Nanobody substitutions against an RCK C-terminal domain-containing protein

The site on this RCK C-terminal domain-containing protein, from a Clostridiales bacterium, poses a mixed chemical problem. Its strands present isoleucine and leucine side chains among lysines and glutamates, with loops alongside. A binder has to cover the nonpolar surface while leaving nearby charges and backbone groups with either a partner or access to water.

Target sequence: MKNNKKAEEESESSGKIIIEVPVCADSQIDNKMLKDIKLPENCLVVSIKRGNKEIIPRGNVLIKSGDILILLVNEKEEALMKERLLNMTGKPII

Starting nanobody (VHH): QVKLQQSGGGLVQPGGSLRLSCAASESLSSIDAMGWYRQAPGNQRELVATITSSGSTNYADSVKGRFTISRDNAKNTVYLQMNNLEPGDTAVYYCNLLVMVDRRDADAYWGQGTQVTVSS

The predicted pose of the binder on its target:
């Protein structure tokens, strides 16, 4: 079927997926503007969930703990990208 | 450069259904993510649903289970099926397409908007 062929084409080419990453207090990105955060390459914030709101991710938006970042990433890089992002957003122990 | 033509929308009673369409002037195969946003009077625009080039989807919590995003690559069209509509779904709905550029940015293309009104 054509839908199956398109899914196969996406597997052969670099397909994109959505991942969700929560922002923890006192993480590297807490209280920073989106434009000032050094995200990994090939990683784009498409939305920020803050409480019941969906925020358009403009460069001057201040990231806050409790936010959930909705990110577009390469499917084949999902595990690596999650690891990198969790290091940036992870909850500080102390 | 990419032009988007929206269609659908209108007035519907609570519990009703509508299907929004967004046709692109270029192939969807080069598009990384497609989405629907909405803006009610006095509110900020918010993401409603997105679908990626791999078919991955994300929905706002307020529409999960009621709305479905889909695409037809042969027609270069993305759809939003809206079921069990509520007065709180009243808004102007915008489609957009995202093409990632290097690093942390994207080219974004927006449709013209269409009004959805849910009212008895």
């Amino acid at each position: 079927m054509k839908n199956n062929k398109k899914a196969e084409e996406e597997s052969e080419s670099s397909g994109k997926i959505i991942i969700e990453v929560p922002v923890c207090a006192d993480s590297q990105i807490d209280n920073k503007m989106l434009k000032d955060i050094k995200l990994p390459e090939n990683c784009l914030v498409v939305s920020i969930k803050r409480g019941n709101k969906e925020i358009i991710p403009r460069g001057n938006v201040l990231i806050k703990s409790g936010d959930i970042l909705i990110l577009l990433v390469n499917e084949k890089e999902e595990a690596l990208m999650k690891e990198r992002l969790l290091n940036m957003t992870g909850k500080p122990i102390i | 450069q990419v032009k988007l033509q929206q269609s659908g929308g209108g007035l519907v009673q609570p519990g009703g259904s509508l299907r929004l369409s967004c046709a692109a002037s270029e192939s969807l195969s080069s598009i990384d993510a497609m989405g629907w946003y909405r803006q009610a009077p006095g509110n900020q625009r918010e993401l409603v649903a997105t679908i990626t080039s791999s078919g991955s989807t994300n929905y706002a919590d307020s529409v999960k289970g009621r709305f479905t995003i889909s695409r037809d690559n042969a027609k270069n069209t993305v759809y939003l099926q809206m079921n069990n509509l509520e007065p709180g779904d009243t808004a102007v709905y915008y489609c957009n397409l995202l093409v990632m550029v290097d690093r942390r940015d994207a080219d974004a293309y927006w449709g013209q908007g269409t009004q959805v009104t849910v009212s008895s």

All structures and binding effects here are predicted by computation, and none is measured experimentally. Residues are numbered sequentially along each chain, without an antibody numbering scheme.

In the starting model, the binder's CDR2 runs along target residues Gly15 to Ile18, while CDR3 reaches target Asn42 to Leu44. Binder Asp32 and Asp61 form salt bridges with target Lys16 and Lys49, respectively. Each mutant makes one substitution in the running best, which is initially the starting nanobody.

Mutant 1. Arg104Asn replaces a CDR3 arginine that only grazes target Lys35, Ile37, Cys43 and Leu44. The predicted effect is positive, and this mutant becomes the running best. Asn104 rests against target Leu39 and hydrogen-bonds to the backbone of Pro40 and Cys43. A short amide probably matches the spacing of these backbone groups better than a long, flexible arginine does.

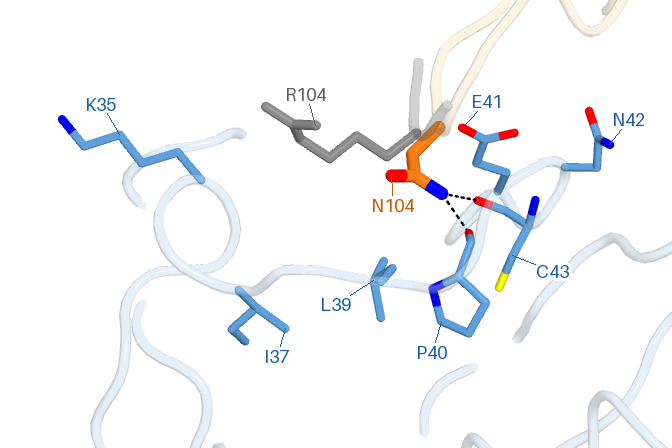
Arg104Asn near target Leu39, Pro40 and Cys43, with the old side chain in gray, the new one in orange and target residues in blue. The close-ups each come from a single predicted structure, whose polar contacts are dashed; only those that persist from model to model count as bonds in the text.

Mutant 2. Asp105Thr removes a negative charge from CDR3, where the aspartate makes marginal contact with target Leu44. The substitution is predicted to be neutral and is not kept. Threonine touches that leucine just as lightly, and binder Ser54 picks up a contact with target Gly15. The charge at position 105 appears dispensable.

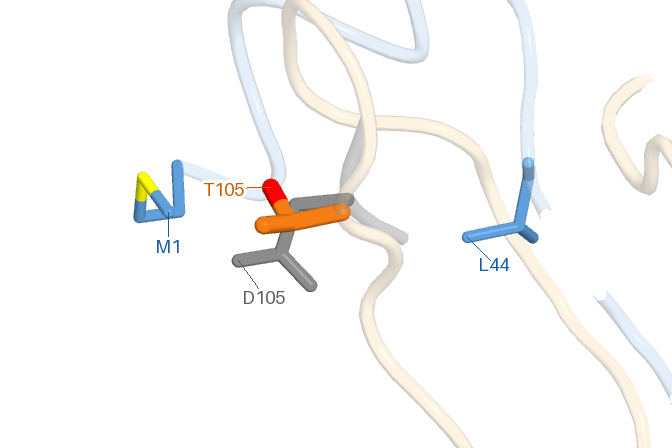
Asp105Thr with target Met1 and Leu44.

Mutant 3. Thr52Pro alters a CDR2 residue that hydrogen-bonds to the backbone of target Lys16 and lies against Lys16, Ile17, Ile18 and Leu72. Predicted affinity is about the same, so Thr52 stays. Proline retains only the contacts with the isoleucines. Binder Ser56 loses its hold on target Ile17 and Ile18, while binder Ser54 trades a hydrogen bond to the target Lys16 backbone for one to Glu75 and gains contact with Gly15. These gains may offset the losses.

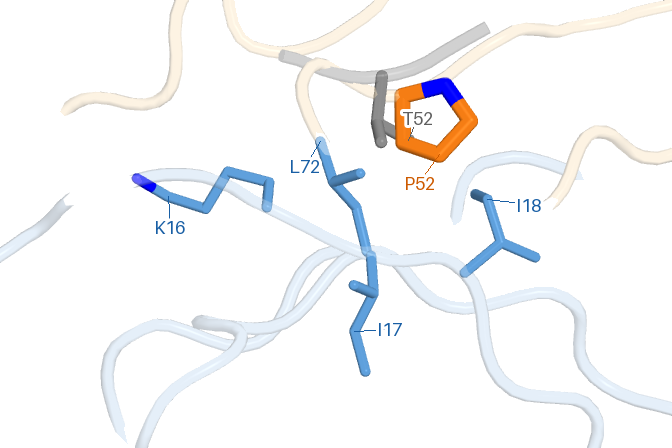
Thr52Pro beside target Lys16, Ile17, Ile18 and Leu72.

Mutant 4. Ser53Thr adds a methyl group to a CDR2 serine that hydrogen-bonds to the backbone of target Lys16. The predicted effect is neutral, leaving the running best as it is. Threonine preserves that bond and adds one to the backbone of target Ser14. The extra bond may do little more than replace one with water.

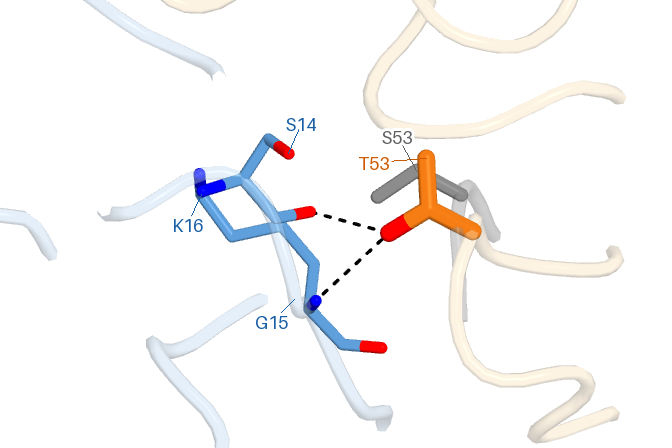
Ser53Thr alongside target Ser14, Gly15 and Lys16.

Mutant 5. Arg103Gly removes the side chain of a CDR3 residue whose backbone hydrogen-bonds to the backbone of target Asn42. Predicted affinity is higher, and Gly103 joins Asn104 in the running best. The existing bond persists, and the glycine backbone also bonds to target Glu41. Since the interaction runs through the main chain, glycine's conformational freedom plausibly helps the two loops fit together.

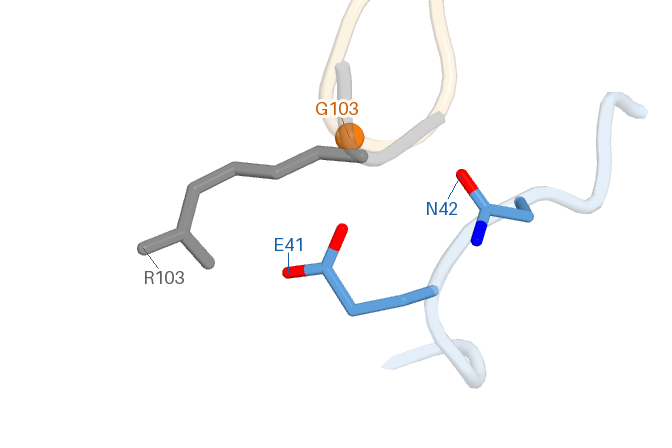
Arg103Gly with target Glu41 and Asn42.

Mutant 6. Ser53Arg puts a long, cationic side chain in place of the hydroxyl bonded to the target Lys16 backbone. The substitution is predicted to be deleterious and is dropped. Arginine loses that bond and only brushes target Ser14, and binder Ser54 also loses its main-chain pairing with target Lys16. Given that threonine is tolerated, a small hydroxyl-bearing residue seems to help keep this segment aligned.

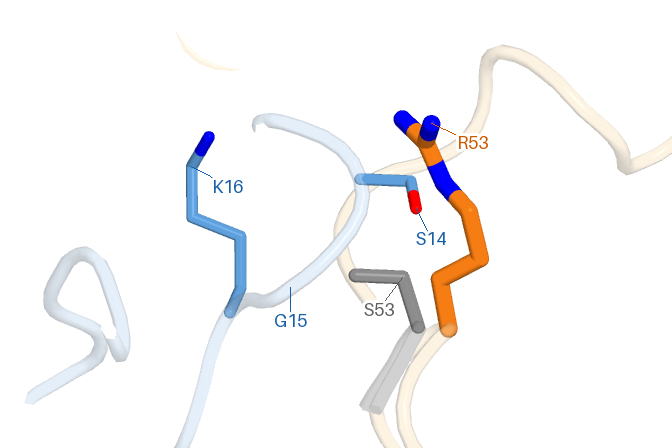
Ser53Arg near target Ser14, Gly15 and Lys16.

Mutant 7. Thr52Ile exchanges a hydroxyl for an ethyl group at the residue that bonds to the target Lys16 backbone and contacts Ile17, Ile18 and Leu72. The predicted effect is strongly negative, and Thr52 is retained. No reliable bound arrangement emerges, so new contacts cannot be assigned. Proline also lacks the hydroxyl yet is tolerated, which suggests that isoleucine's bulk or shape is the difficulty.

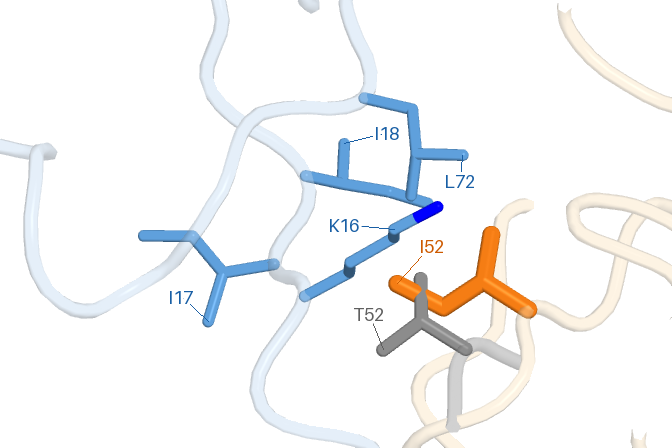
Thr52Ile with target Lys16, Ile17, Ile18 and Leu72.

Mutant 8. Leu98Val shortens a CDR3 side chain in light contact with target Leu44 and Val46. Predicted affinity is lower, and the running best keeps leucine. Valine reaches only target Leu44, and binder Asn104 no longer rests on target Leu39. Despite its modest direct contact, Leu98 may support the loop shape that positions Asn104.

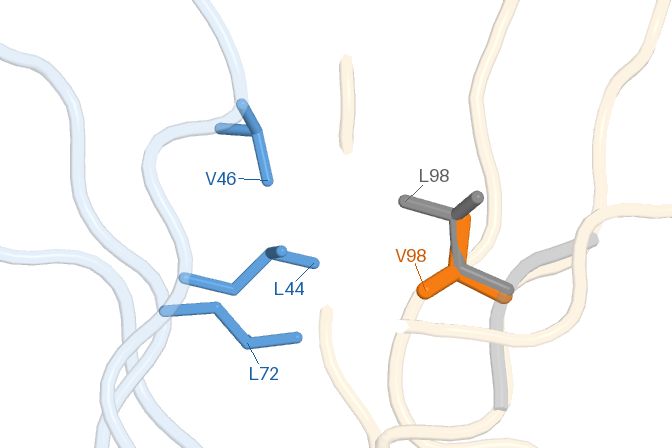
Leu98Val near target Leu44, Val46 and Leu72.

Mutant 9. Asn104Arg restores the starting residue, now next to Gly103, replacing the amide that contacts target Leu39 and bonds to the Pro40 and Cys43 backbone. The predicted effect is negative, so Asn104 remains. Arginine gives up those interactions for a hydrogen bond to the backbone of target Leu39. Asparagine's apparently better fit thus holds with either arginine or glycine at binder position 103.

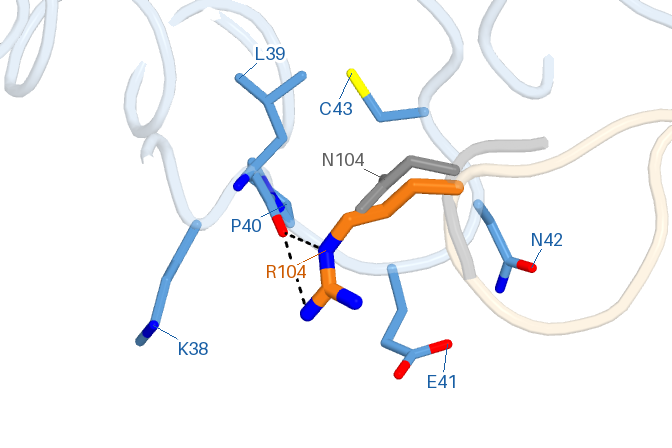
Asn104Arg beside target residues Lys38 to Cys43.

Mutant 10. Leu98Pro introduces a ring near the base of CDR3, where leucine skims target Leu44 and Val46. Predicted affinity is far lower, and the mutant is discarded. The binder cannot be placed on the target with confidence. Proline restricts the backbone and removes its amide hydrogen, so it may disturb the loop's support more severely than valine does.

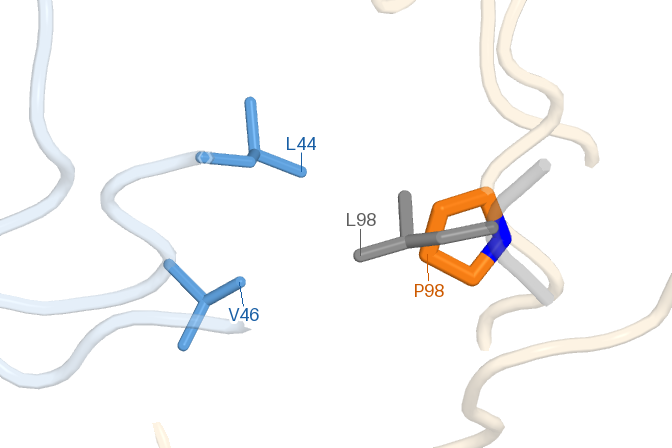
Leu98Pro laid onto the earlier design's pose, with target Leu44 and Val46.

Mutant 11. Met100Tyr changes a CDR3 residue nestled among target Lys16, Asn42, Cys43, Leu44 and Leu72. This is predicted to be strongly deleterious, and methionine stays. The modelled complex is too uncertain for its contacts to be read. Flexible methionine can probably adapt to the space between these strands and the loop, whereas a rigid phenol ring cannot.

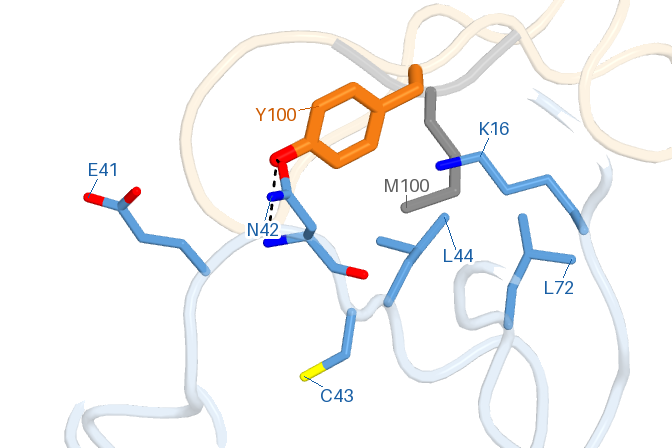
Met100Tyr with target Lys16, Asn42, Cys43, Leu44 and Leu72.

Mutant 12. Ser56Arg replaces a CDR2 serine that sits against target Ile17 and hydrogen-bonds to the Ile18 backbone. The predicted effect is large and negative, so the running best is unchanged. Arginine still contacts target Ile17 but lacks the hydrogen bond. That bond also disappears in the neutral Thr52Pro mutant, so added bulk or charge beside the isoleucines probably contributes here.

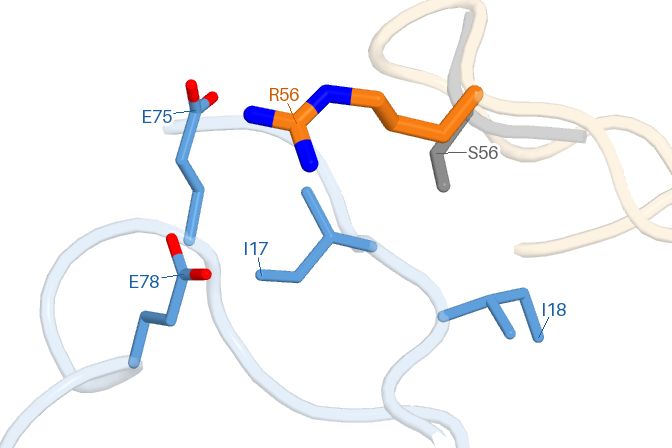
Ser56Arg near target Ile17, Ile18, Glu75 and Glu78.

Mutant 13. Asp105Ile places a branched hydrocarbon where aspartate just reaches target Leu44. Predicted affinity is much lower, and the substitution is not carried forward. Isoleucine makes the same faint contact, so the contacts do not explain the result. Charge loss alone is an unlikely cause, because threonine is tolerated.

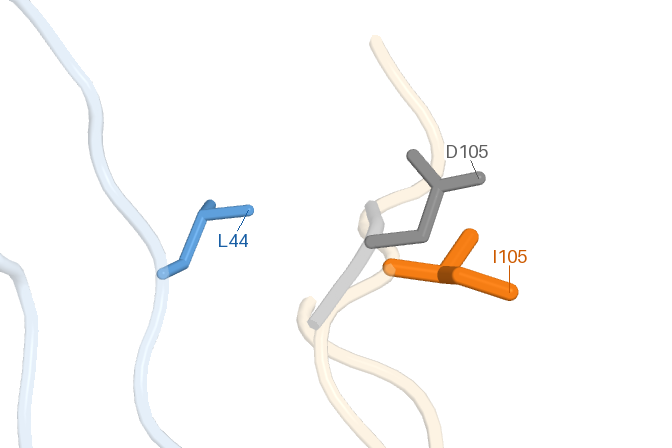
Asp105Ile with target Leu44.

Mutant 14. Asn104Trp puts an indole in place of the amide that lies on target Leu39 and bonds to the Pro40 and Cys43 backbone. The change is predicted to be strongly deleterious, and Asn104 is kept. Tryptophan loses these bonds and makes only glancing contact with target Leu39, Cys43, Leu44 and Gly59. Binder Gly103 also loses its backbone pairing with target Asn42, suggesting that the large ring pushes the loops apart.

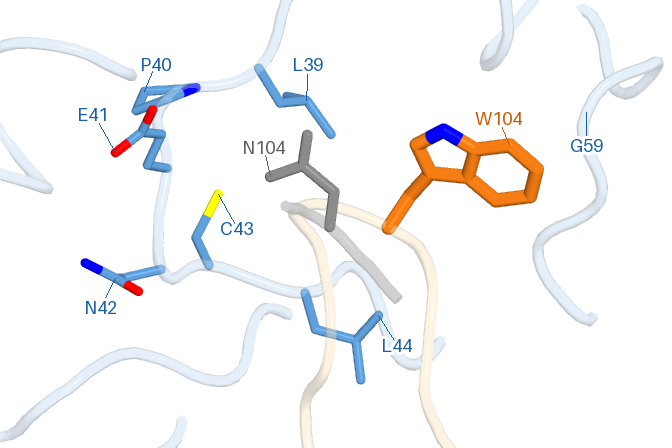
Asn104Trp beside target residues Leu39 to Leu44 and Gly59.

Mutant 15. Asp105Val gives a small nonpolar side chain to the position where aspartate grazes target Leu44. The predicted effect is negative, so aspartate remains. Valine's contact is equally slight and offers no explanation. Threonine has nearly the same shape and is neutral, while the more hydrophobic isoleucine fares worse than valine, so this position may prefer a side chain that interacts well with water.

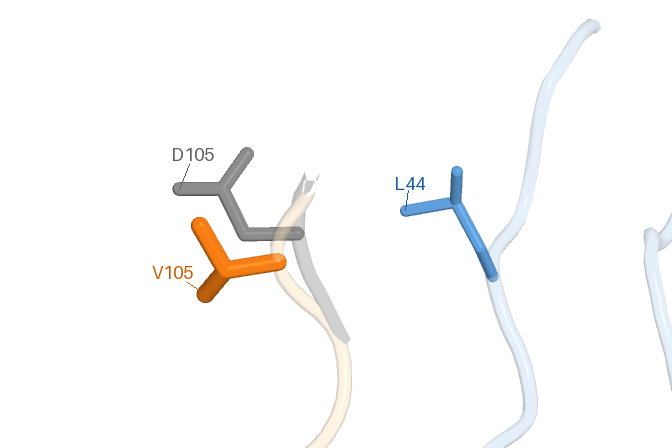
Asp105Val with target Leu44.

Mutant 16. Asn58Tyr enlarges a CDR2 residue that contacts target Ile18 and hydrogen-bonds to Glu20. Predicted affinity is higher, and this mutant becomes the running best. Tyrosine spreads across target Ile18, Glu20, Glu54 and Ile70, with a hydrogen bond to Glu54 replacing the one to Glu20. It likely suits this mixed patch because its ring covers nonpolar surface while its hydroxyl reaches a carboxylate.

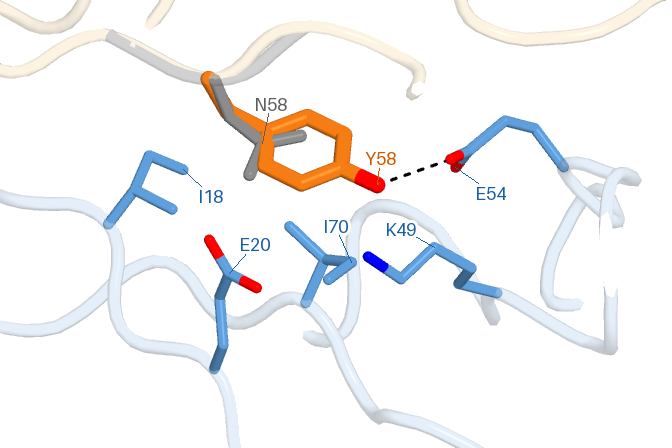
Asn58Tyr among target Ile18, Glu20, Lys49, Glu54 and Ile70.

The best design overall is Asn58Tyr + Arg103Gly + Arg104Asn. Its predicted affinity is far higher than that of the starting nanobody, and its interface is modelled with confidence. In this model Gly103 still pairs with target Asn42, although its bond to target Glu41 is no longer seen.

Final sequence: QVKLQQSGGGLVQPGGSLRLSCAASESLSSIDAMGWYRQAPGNQRELVATITSSGSTYYADSVKGRFTISRDNAKNTVYLQMNNLEPGDTAVYYCNLLVMVDGNDADAYWGQGTQVTVSS

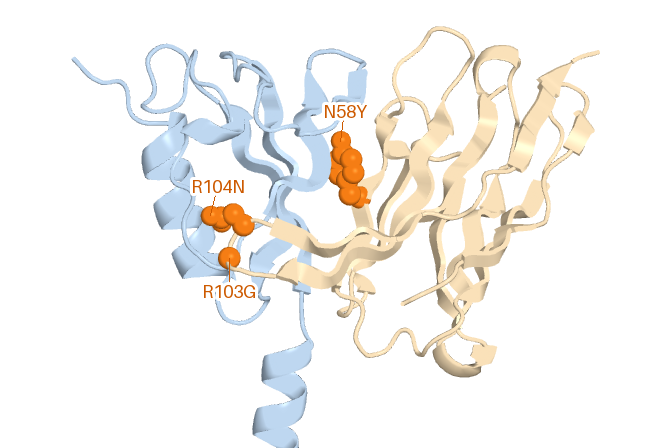
The whole final complex, with the target in pale blue, the binder in pale orange and the side chains that differ from the start as orange spheres.

The predictions favor a binder that meets this target's backbone with compact residues and covers its hydrophobic strands with side chains of matching shape. In CDR2, Thr52, Ser53, Ser54 and Ser56 supply small hydroxyl groups to the backbone of target Lys16 and Ile18. Binder position 58 has room for an aromatic ring with a polar tip, spanning target Ile18, Ile70 and Glu54. In CDR3, the favored arrangement is flexible Met100 against target Leu44 and Leu72, a supporting Leu98, and Gly103 and Asn104 bonded to the backbone of the target loop from Pro40 to Cys43. The salt bridges from binder Asp32 and Asp61 persist, but no mutant tests their contribution.

The predictions disfavor arginine at binder positions 53, 56 and 104, isoleucine at 52, tyrosine at 100 and tryptophan at 104, which suggests little tolerance for bulk in these places. Positions with little direct contact matter too: the predictions favor keeping leucine over valine or proline at 98, and a polar residue over valine or isoleucine at 105.